# Shaping a nanobody against a BolA family protein

The target, a BolA family protein: MNLAAAIHQRLAALAPESIELLDESGQHVGHAGAASGGSHFSLVIVSAQFAGLGTLARHRKVYELLGPLMQHDIHALAIRALTPDEL

The starting nanobody, numbered sequentially along its chain: QVQLVESGGGMVQPGGSLRLSCAASGFRFRIQGMHWVRRAPGKGPEWVSTIRFYRNRKSYADSVEGRFTISRDNAKNTLYLQMNSLKPEDTALYYCAKEVYRANGPTLEYWGQGTQVTVSS

In silico complex, binder last:
Amino acid sequence: MNLAAAIHQRLAALAPESIELLDESGQHVGHAGAASGGSHFSLVIVSAQFAGLGTLARHRKVYELLGPLMQHDIHALAIRALTPDEL
Amino acid sequence: QVQLVESGGGMVQPGGSLRLSCAASGFRFRIQGMHWVRRAPGKGPEWVSTIRFYRNRKSYADSVEGRFTISRDNAKNTLYLQMNSLKPEDTALYYCAKEVYRANGPTLEYWGQGTQVTVSS
Repeated sequence: MNLAAAIHQRLAALAPESIELLDESGQHVGHAGAASGGSHFSLVIVSAQFAGLGTLARHRKVYELLGPLMQHDIHALAIRALTPDEL
Repeated sequence: QVQLVESGGGMVQPGGSLRLSCAASGFRFRIQGMHWVRRAPGKGPEWVSTIRFYRNRKSYADSVEGRFTISRDNAKNTLYLQMNSLKPEDTALYYCAKEVYRANGPTLEYWGQGTQVTVSS
């Protein structure tokens, strides 16, 4: 299972109405982060389960679900966590 | 229920242009990534283009890059494909498609009936 598929699998617990996951690893060419060889992702995730949570709490929930992927596989993750009504 | 209805196909000479439309209903269109997929005679489906819902980022298959432009109108729940510099190899049945998010990632599970594009001299 590739890393993107693993990310989708772990985020399924949020029952997202939509997700956009973009692999941005090559877009940091010539930057120190690109030299590390890690994976860089942008995530937009829309879930009603974020209702009532501030931005920090939403990001923590995403990090908790990704668990070891954040520690071992994902070098950088930009998160936009939204409810359907916030779009 | 999800409905996708494509239109705007037709017969055109090489080098010509067509604009395809896809009328969408039954879901929150403005928060969904939308896709164009085509099926040439005797071939399986070929992804053509995607427009994402967040900031309308666009991507294209190499075979159409620079010639096709995907766009959307969220107020009208309509997806578009502007097709310029058409070639005989663009001849296909064109579908718009909606993602469904499964545990193993997004899949394209809802498709319209398609609109035929024929490019011949």

All structures and effects on binding here are computed, and none has been tested by experiment.

## CDR2 and CDR3

Does p.Arg52Gly/p.Tyr101Gln send predicted binding up, send it down, or leave it flat? Up, and this candidate becomes the incumbent, the design on which further changes are made. In CDR2, the binder's Arg52 rests against target Glu20, which glycine only grazes. In CDR3, Gln101 keeps the tyrosine's contact with target Ser18 and Ile19, but gives up Glu17 and a hydrogen bond to the Ile19 backbone. Binder Arg57 also settles against target Leu22. This comparison alone cannot divide the credit between the changes.

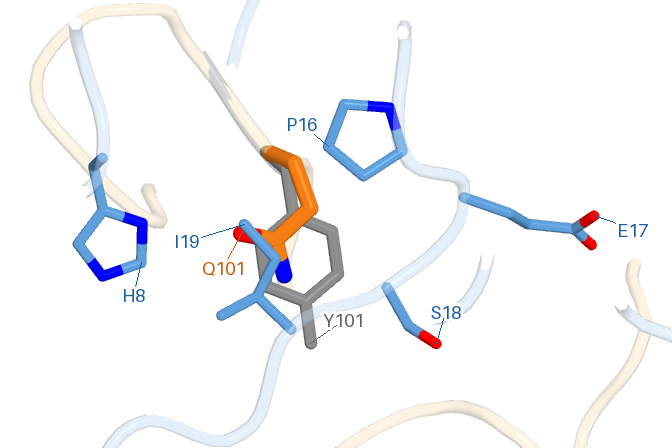
The p.Tyr101Gln change beside target Glu17, Ser18 and Ile19, with the old side chain gray, the new one orange and target residues blue. Each close-up shows one of several predicted models, with close polar atoms joined by dashes; the discussion ignores those that don't recur across predictions.

Does p.Gln101Tyr weaken the modelled interaction? Yes, it does, so Gln101 stays. Tyrosine recovers the hydrogen bond to the backbone of target Ile19, while binder Arg28 loses contact with target Pro84. Glutamine is therefore preferred in its own right when Gly52 is present, and an added hydrogen bond need not improve a design.

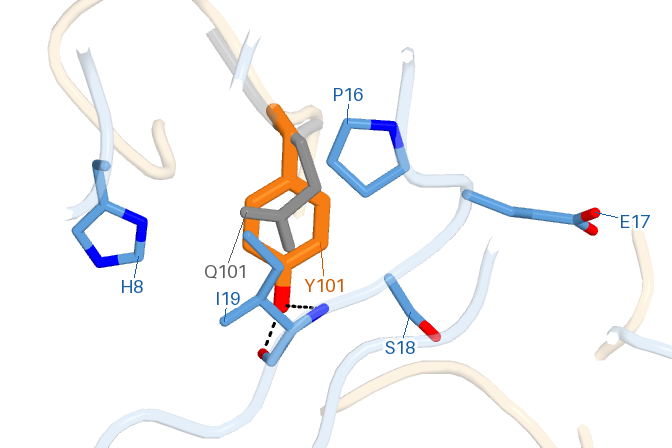
The p.Gln101Tyr change beside target Ser18 and Ile19.

Which way would you expect p.Gly105Leu to push affinity? Down, in the prediction, and the incumbent keeps glycine. The binder's Gly105 brushes target His8, whereas leucine finds no lasting partner. The contacts explain little, though CDR3 may need glycine's small size or backbone freedom here.

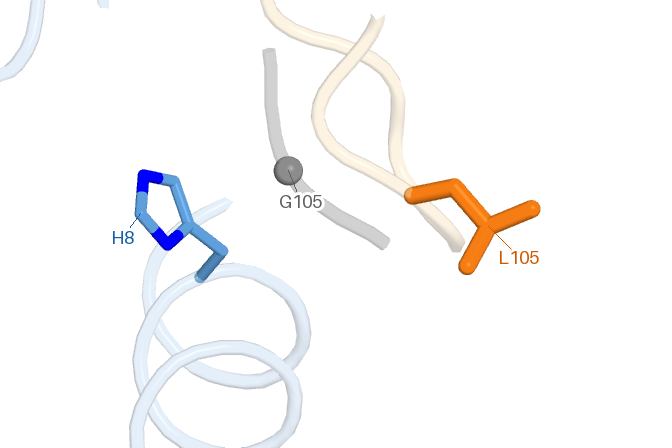
The p.Gly105Leu change, shown with target His8.

Does p.Ala103Gln favour or disfavour binding? It is predicted to do neither, and Ala103 remains. Both residues make the same backbone-to-backbone hydrogen bond with target Gln9. That bond uses no side-chain atoms, which probably explains why the longer residue is tolerated.

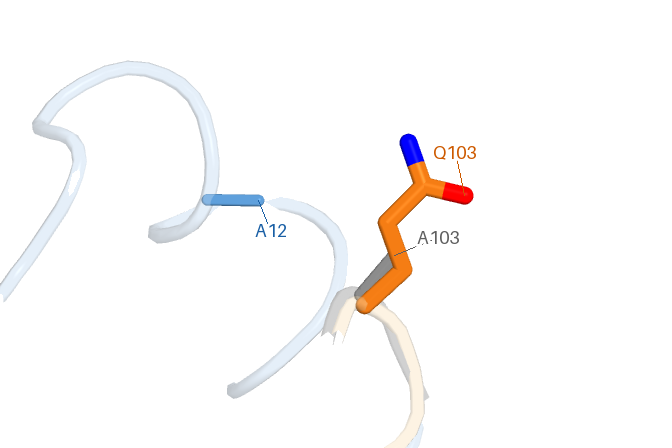
The p.Ala103Gln change, shown with target Ala12.

## CDR1 and CDR2 along the target's strands

Does the p.Arg57Phe candidate lose affinity? No, computed affinity is about the same, and the incumbent retains Arg57. Phenylalanine preserves the contact with target Leu22 and adds Glu20. Nearby, binder Tyr54 reaches target Leu82, and binder Arg55 forms hydrogen bonds with target Glu20 and Ser42. These additions bring no clear benefit, for reasons the contacts do not reveal.

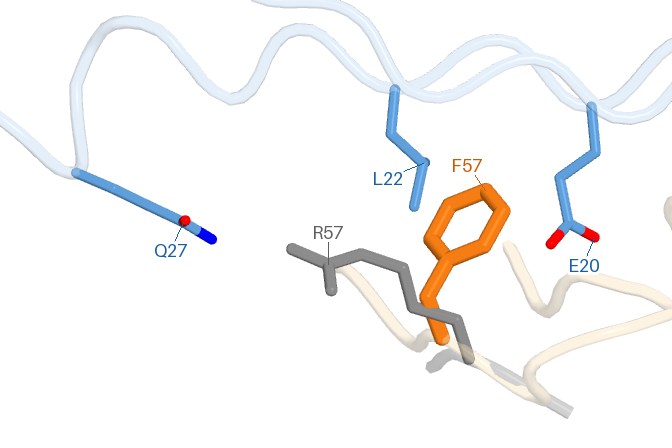
The p.Arg57Phe change beside target Glu20 and Leu22.

If p.Arg28Ser were the only difference from the incumbent, would binding remain the same? No, it is expected to decrease, and the change is dropped. Arg28 in CDR1 lies against target Glu17 and Pro84 and forms a salt bridge with the glutamate. Serine holds no stable contact, presumably because it lacks both the reach and the positive charge.

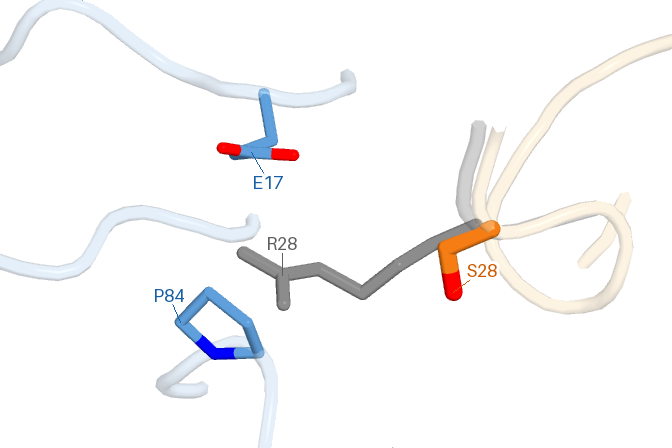
The p.Arg28Ser change, shown with target Glu17 and Pro84.

Up, down or flat: what does p.Tyr54Arg do to predicted binding? Down, by a wide margin, so Tyr54 stays. The binder's tyrosine lies across target Val44, Arg80 and Leu87, hydrogen bonds to Arg80, and bonds through its backbone to target Glu20. With arginine, the nanobody cannot be placed reliably, so there are no new contacts to read. A plausible cause is the exchange of an aromatic ring for a positive charge beside nonpolar residues and another arginine.

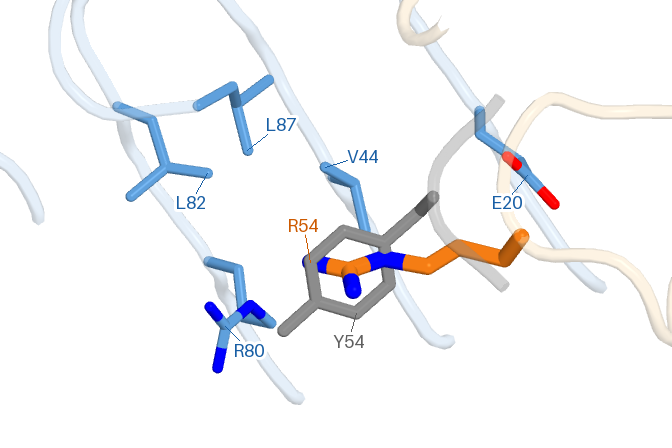
The p.Tyr54Arg change, shown with target Val44, Arg80 and Leu87.

Does p.Ile31Gln/p.Gly105Gln weaken the interaction? Yes, the modelled interaction is much weaker, and neither change is kept. Binder Gln31 retains isoleucine's backbone hydrogen bond to target Ser18 and its contact with Leu87, but leaves Glu17. Binder Gln105 loses glycine's light touch on target His8. Elsewhere, binder Arg28 parts from target Pro84, and binder Ala103 loses its bond to target Gln9. Both loops seem disturbed, and either change could be responsible.

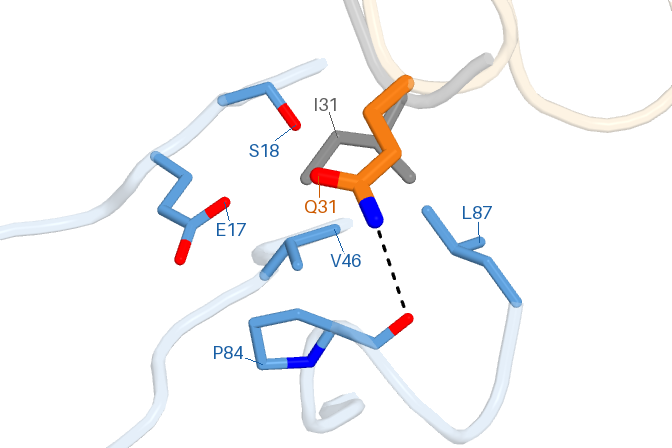
The p.Ile31Gln change beside target Glu17, Ser18 and Leu87.

In your view, does p.Tyr54Trp push affinity up or down? Up, by prediction, and this candidate becomes the incumbent. Tryptophan keeps the backbone bond to target Glu20 and covers Leu82 as well as Val44, Arg80 and Leu87. The hydrogen bond to target Arg80 disappears, suggesting that broad coverage of this largely nonpolar patch matters more than tyrosine's hydroxyl.

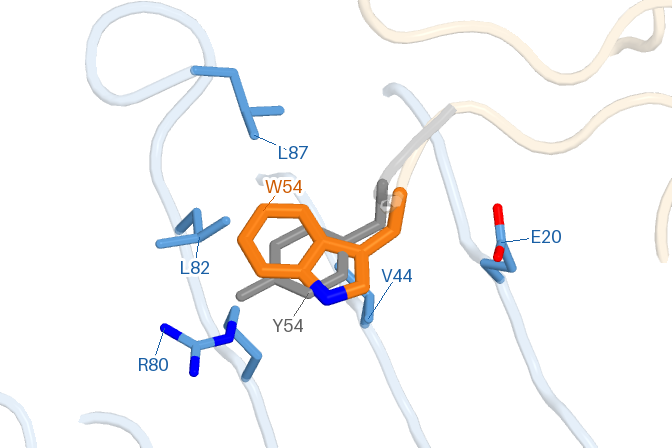
The p.Tyr54Trp change beside target Val44, Arg80, Leu82 and Leu87.

Is binding favoured or disfavoured by p.Gln32Leu? Predicted binding is favoured, and Leu32 is carried forward. The binder's Gln32 hydrogen bonds to the backbone of target Glu17, while leucine only skims Glu17 and Ser18. The contacts do not account for the gain. Perhaps the old bond fails to repay the cost of removing water from glutamine's amide.

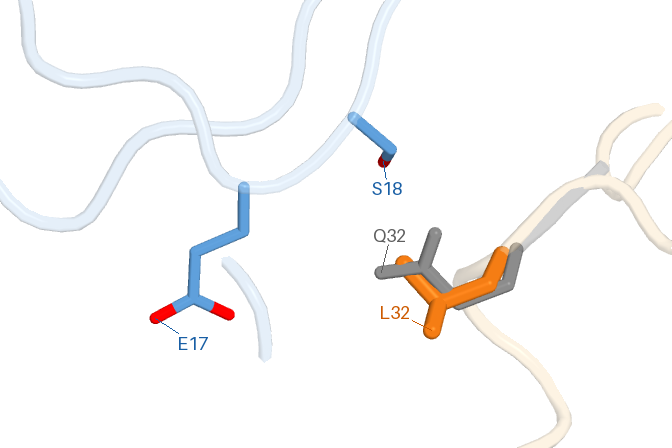
The p.Gln32Leu change beside target Glu17 and Ser18.

## Around the target's C-terminal segment

Does the p.Trp54Asp candidate lose affinity? Yes, the computed loss is large, and Trp54 stays. Aspartate keeps the backbone bond to target Glu20 and the contact with Val44, and even forms a salt bridge with Arg80. However, it uncovers target Leu82 and Leu87 and brings a negative charge close to Glu20. The salt bridge apparently cannot offset those costs.

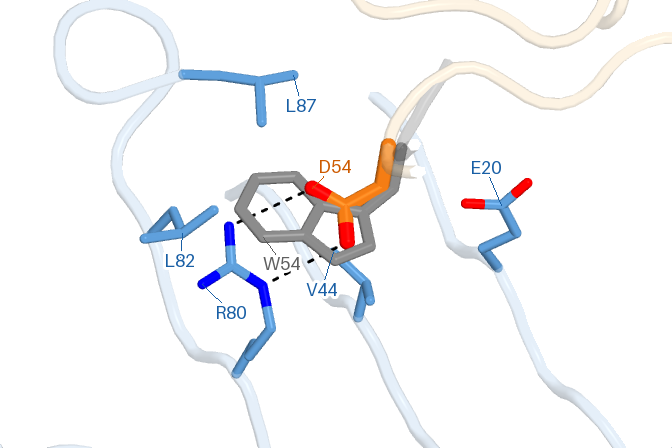
The p.Trp54Asp change beside target Glu20, Val44 and Arg80.

If p.Arg28Lys/p.Gly33Ser were all that separated a candidate from the incumbent, would binding stay the same? No, it is predicted to increase, and both changes are adopted. By this stage, binder Arg28 contacts target Pro84 without its earlier salt bridge. Lysine instead pairs with the negative charge of target Asp85. Binder Ser33 lightly meets target Glu20, where glycine has no regular partner. The new salt bridge is an attractive explanation, but neither change is tested alone.

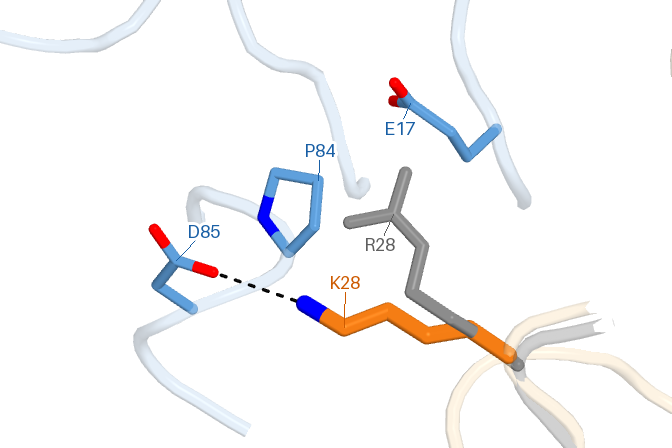
The p.Arg28Lys change, shown with target Glu17, Pro84 and Asp85.

With Lys28 and Ser33 in the binder, is modelled binding up, down or flat after p.Trp54Asp? Far down, and the incumbent stands. Aspartate again trades contact with target Leu82 and Leu87 for a salt bridge to Arg80, while sitting near the like charge of Glu20. The altered CDR1 does not rescue that trade.

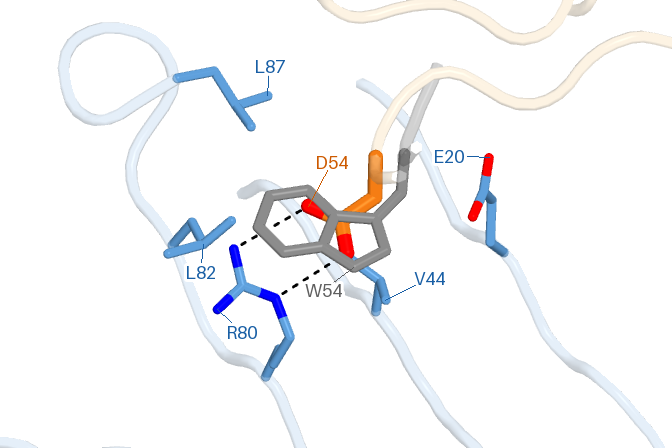
The p.Trp54Asp change, shown with target Glu20, Arg80, Leu82 and Leu87.

Does p.Trp54Gln weaken the predicted interaction? Yes, severely, so tryptophan is retained. Glutamine holds the backbone bond to target Glu20 and touches Val44, but leaves Arg80, Leu82 and Leu87. Binder Arg55 gains a hydrogen bond to target Ser42 and escapes the like charge of target Arg80, yet this is not enough. Since glutamine is neutral, charge repulsion alone cannot explain the losses at position 54. The missing aromatic surface fits arginine, aspartate and glutamine alike.

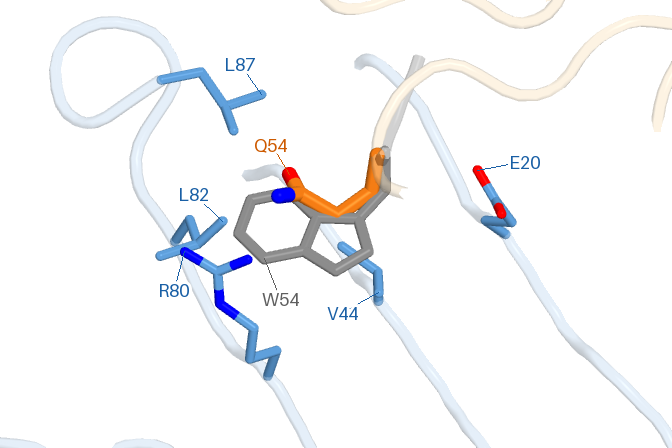
The p.Trp54Gln change, shown with target Val44, Arg80, Leu82 and Leu87.

## CDR3 with the neighbouring loops

Would you say p.Trp54Tyr/p.Gln101Tyr moves affinity up or down? Sharply down, as computed, and neither change is kept. Binder Tyr54 regains its hydrogen bond to target Arg80 but loses Leu87. Binder Tyr101 bonds to the backbone of target Ile19 and exchanges contact with Pro16 for His8. Meanwhile, binder Lys28 switches its salt bridge from target Asp85 to Glu17. Each tyrosine is the poorer choice in an earlier single comparison, so both may contribute.

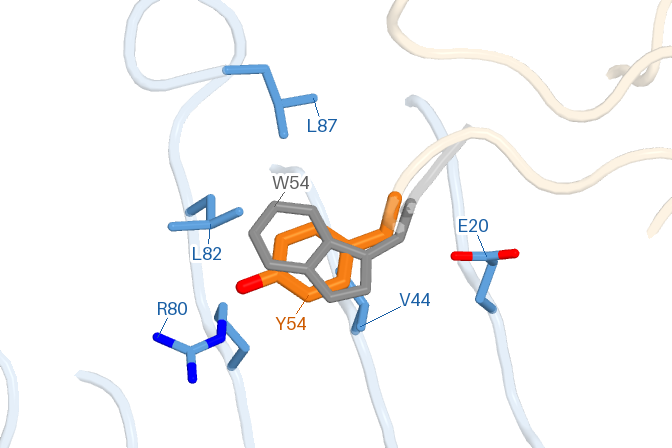
The p.Trp54Tyr change, shown with target Val44, Arg80, Leu82 and Leu87.

Does p.Arg30Phe/p.Gln101Tyr favour or disfavour binding? It strongly disfavours predicted binding, and the incumbent is unchanged. The binder's Arg30 hydrogen bonds to the backbone of target Leu87, whereas phenylalanine can only lean against that residue. Binder Tyr101 again bonds to target Ile19 and leaves Pro16, and binder Lys28 again moves from target Asp85 to Glu17. Because tyrosine at 101 is already unfavourable alone, the effect of Phe30 remains uncertain.

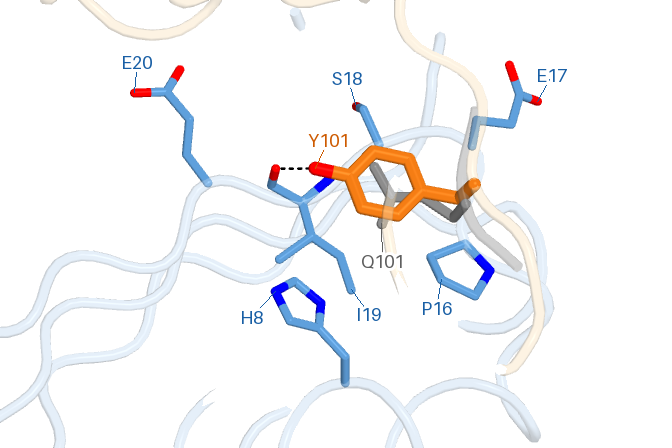
The p.Gln101Tyr change, shown with target Pro16, Ser18 and Ile19.

## The whole interface

The best design carries p.Arg28Lys/p.Gln32Leu/p.Gly33Ser/p.Arg52Gly/p.Tyr54Trp/p.Tyr101Gln. It is predicted to bind far better than the starting nanobody, and its interface is modelled with confidence.

Its sequence: QVQLVESGGGMVQPGGSLRLSCAASGFKFRILSMHWVRRAPGKGPEWVSTIGFWRNRKSYADSVEGRFTISRDNAKNTLYLQMNSLKPEDTALYYCAKEVQRANGPTLEYWGQGTQVTVSS

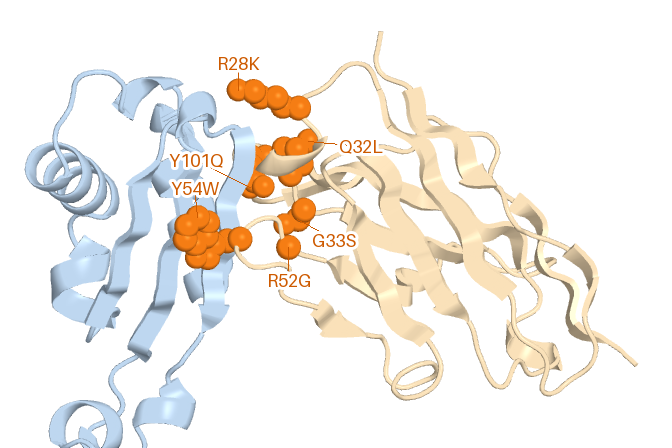
The final complex, with the target pale blue, the binder pale orange and the side chains that differ from the start as orange spheres.

The predictions favour a binder that follows the target's Glu17 to Glu20 strand and covers the nonpolar patch beside it. Binder Ile31, Phe53 and Trp54 make backbone hydrogen bonds to that strand, and Phe53, never varied, also rests on target Val44, Val46 and Leu87. The clearest preference is for a large aromatic side chain at binder position 54, with tryptophan ahead of tyrosine.

Around this core, the predictions favour a long, positive side chain at binder position 28, leucine over glutamine at 32, glutamine over tyrosine at 101, and glycine at 105. The binder's Arg30, Ile31, Ser33 and Gly52 belong to the best design, though their separate effects are unknown. Position 57 tolerates phenylalanine, and 103 tolerates glutamine.

The predictions argue against charged or polar replacements for the ring at binder position 54, serine at 28 and added bulk at 105. Above all, they discourage giving up coverage of the target's nonpolar patch to gain a hydrogen bond or salt bridge.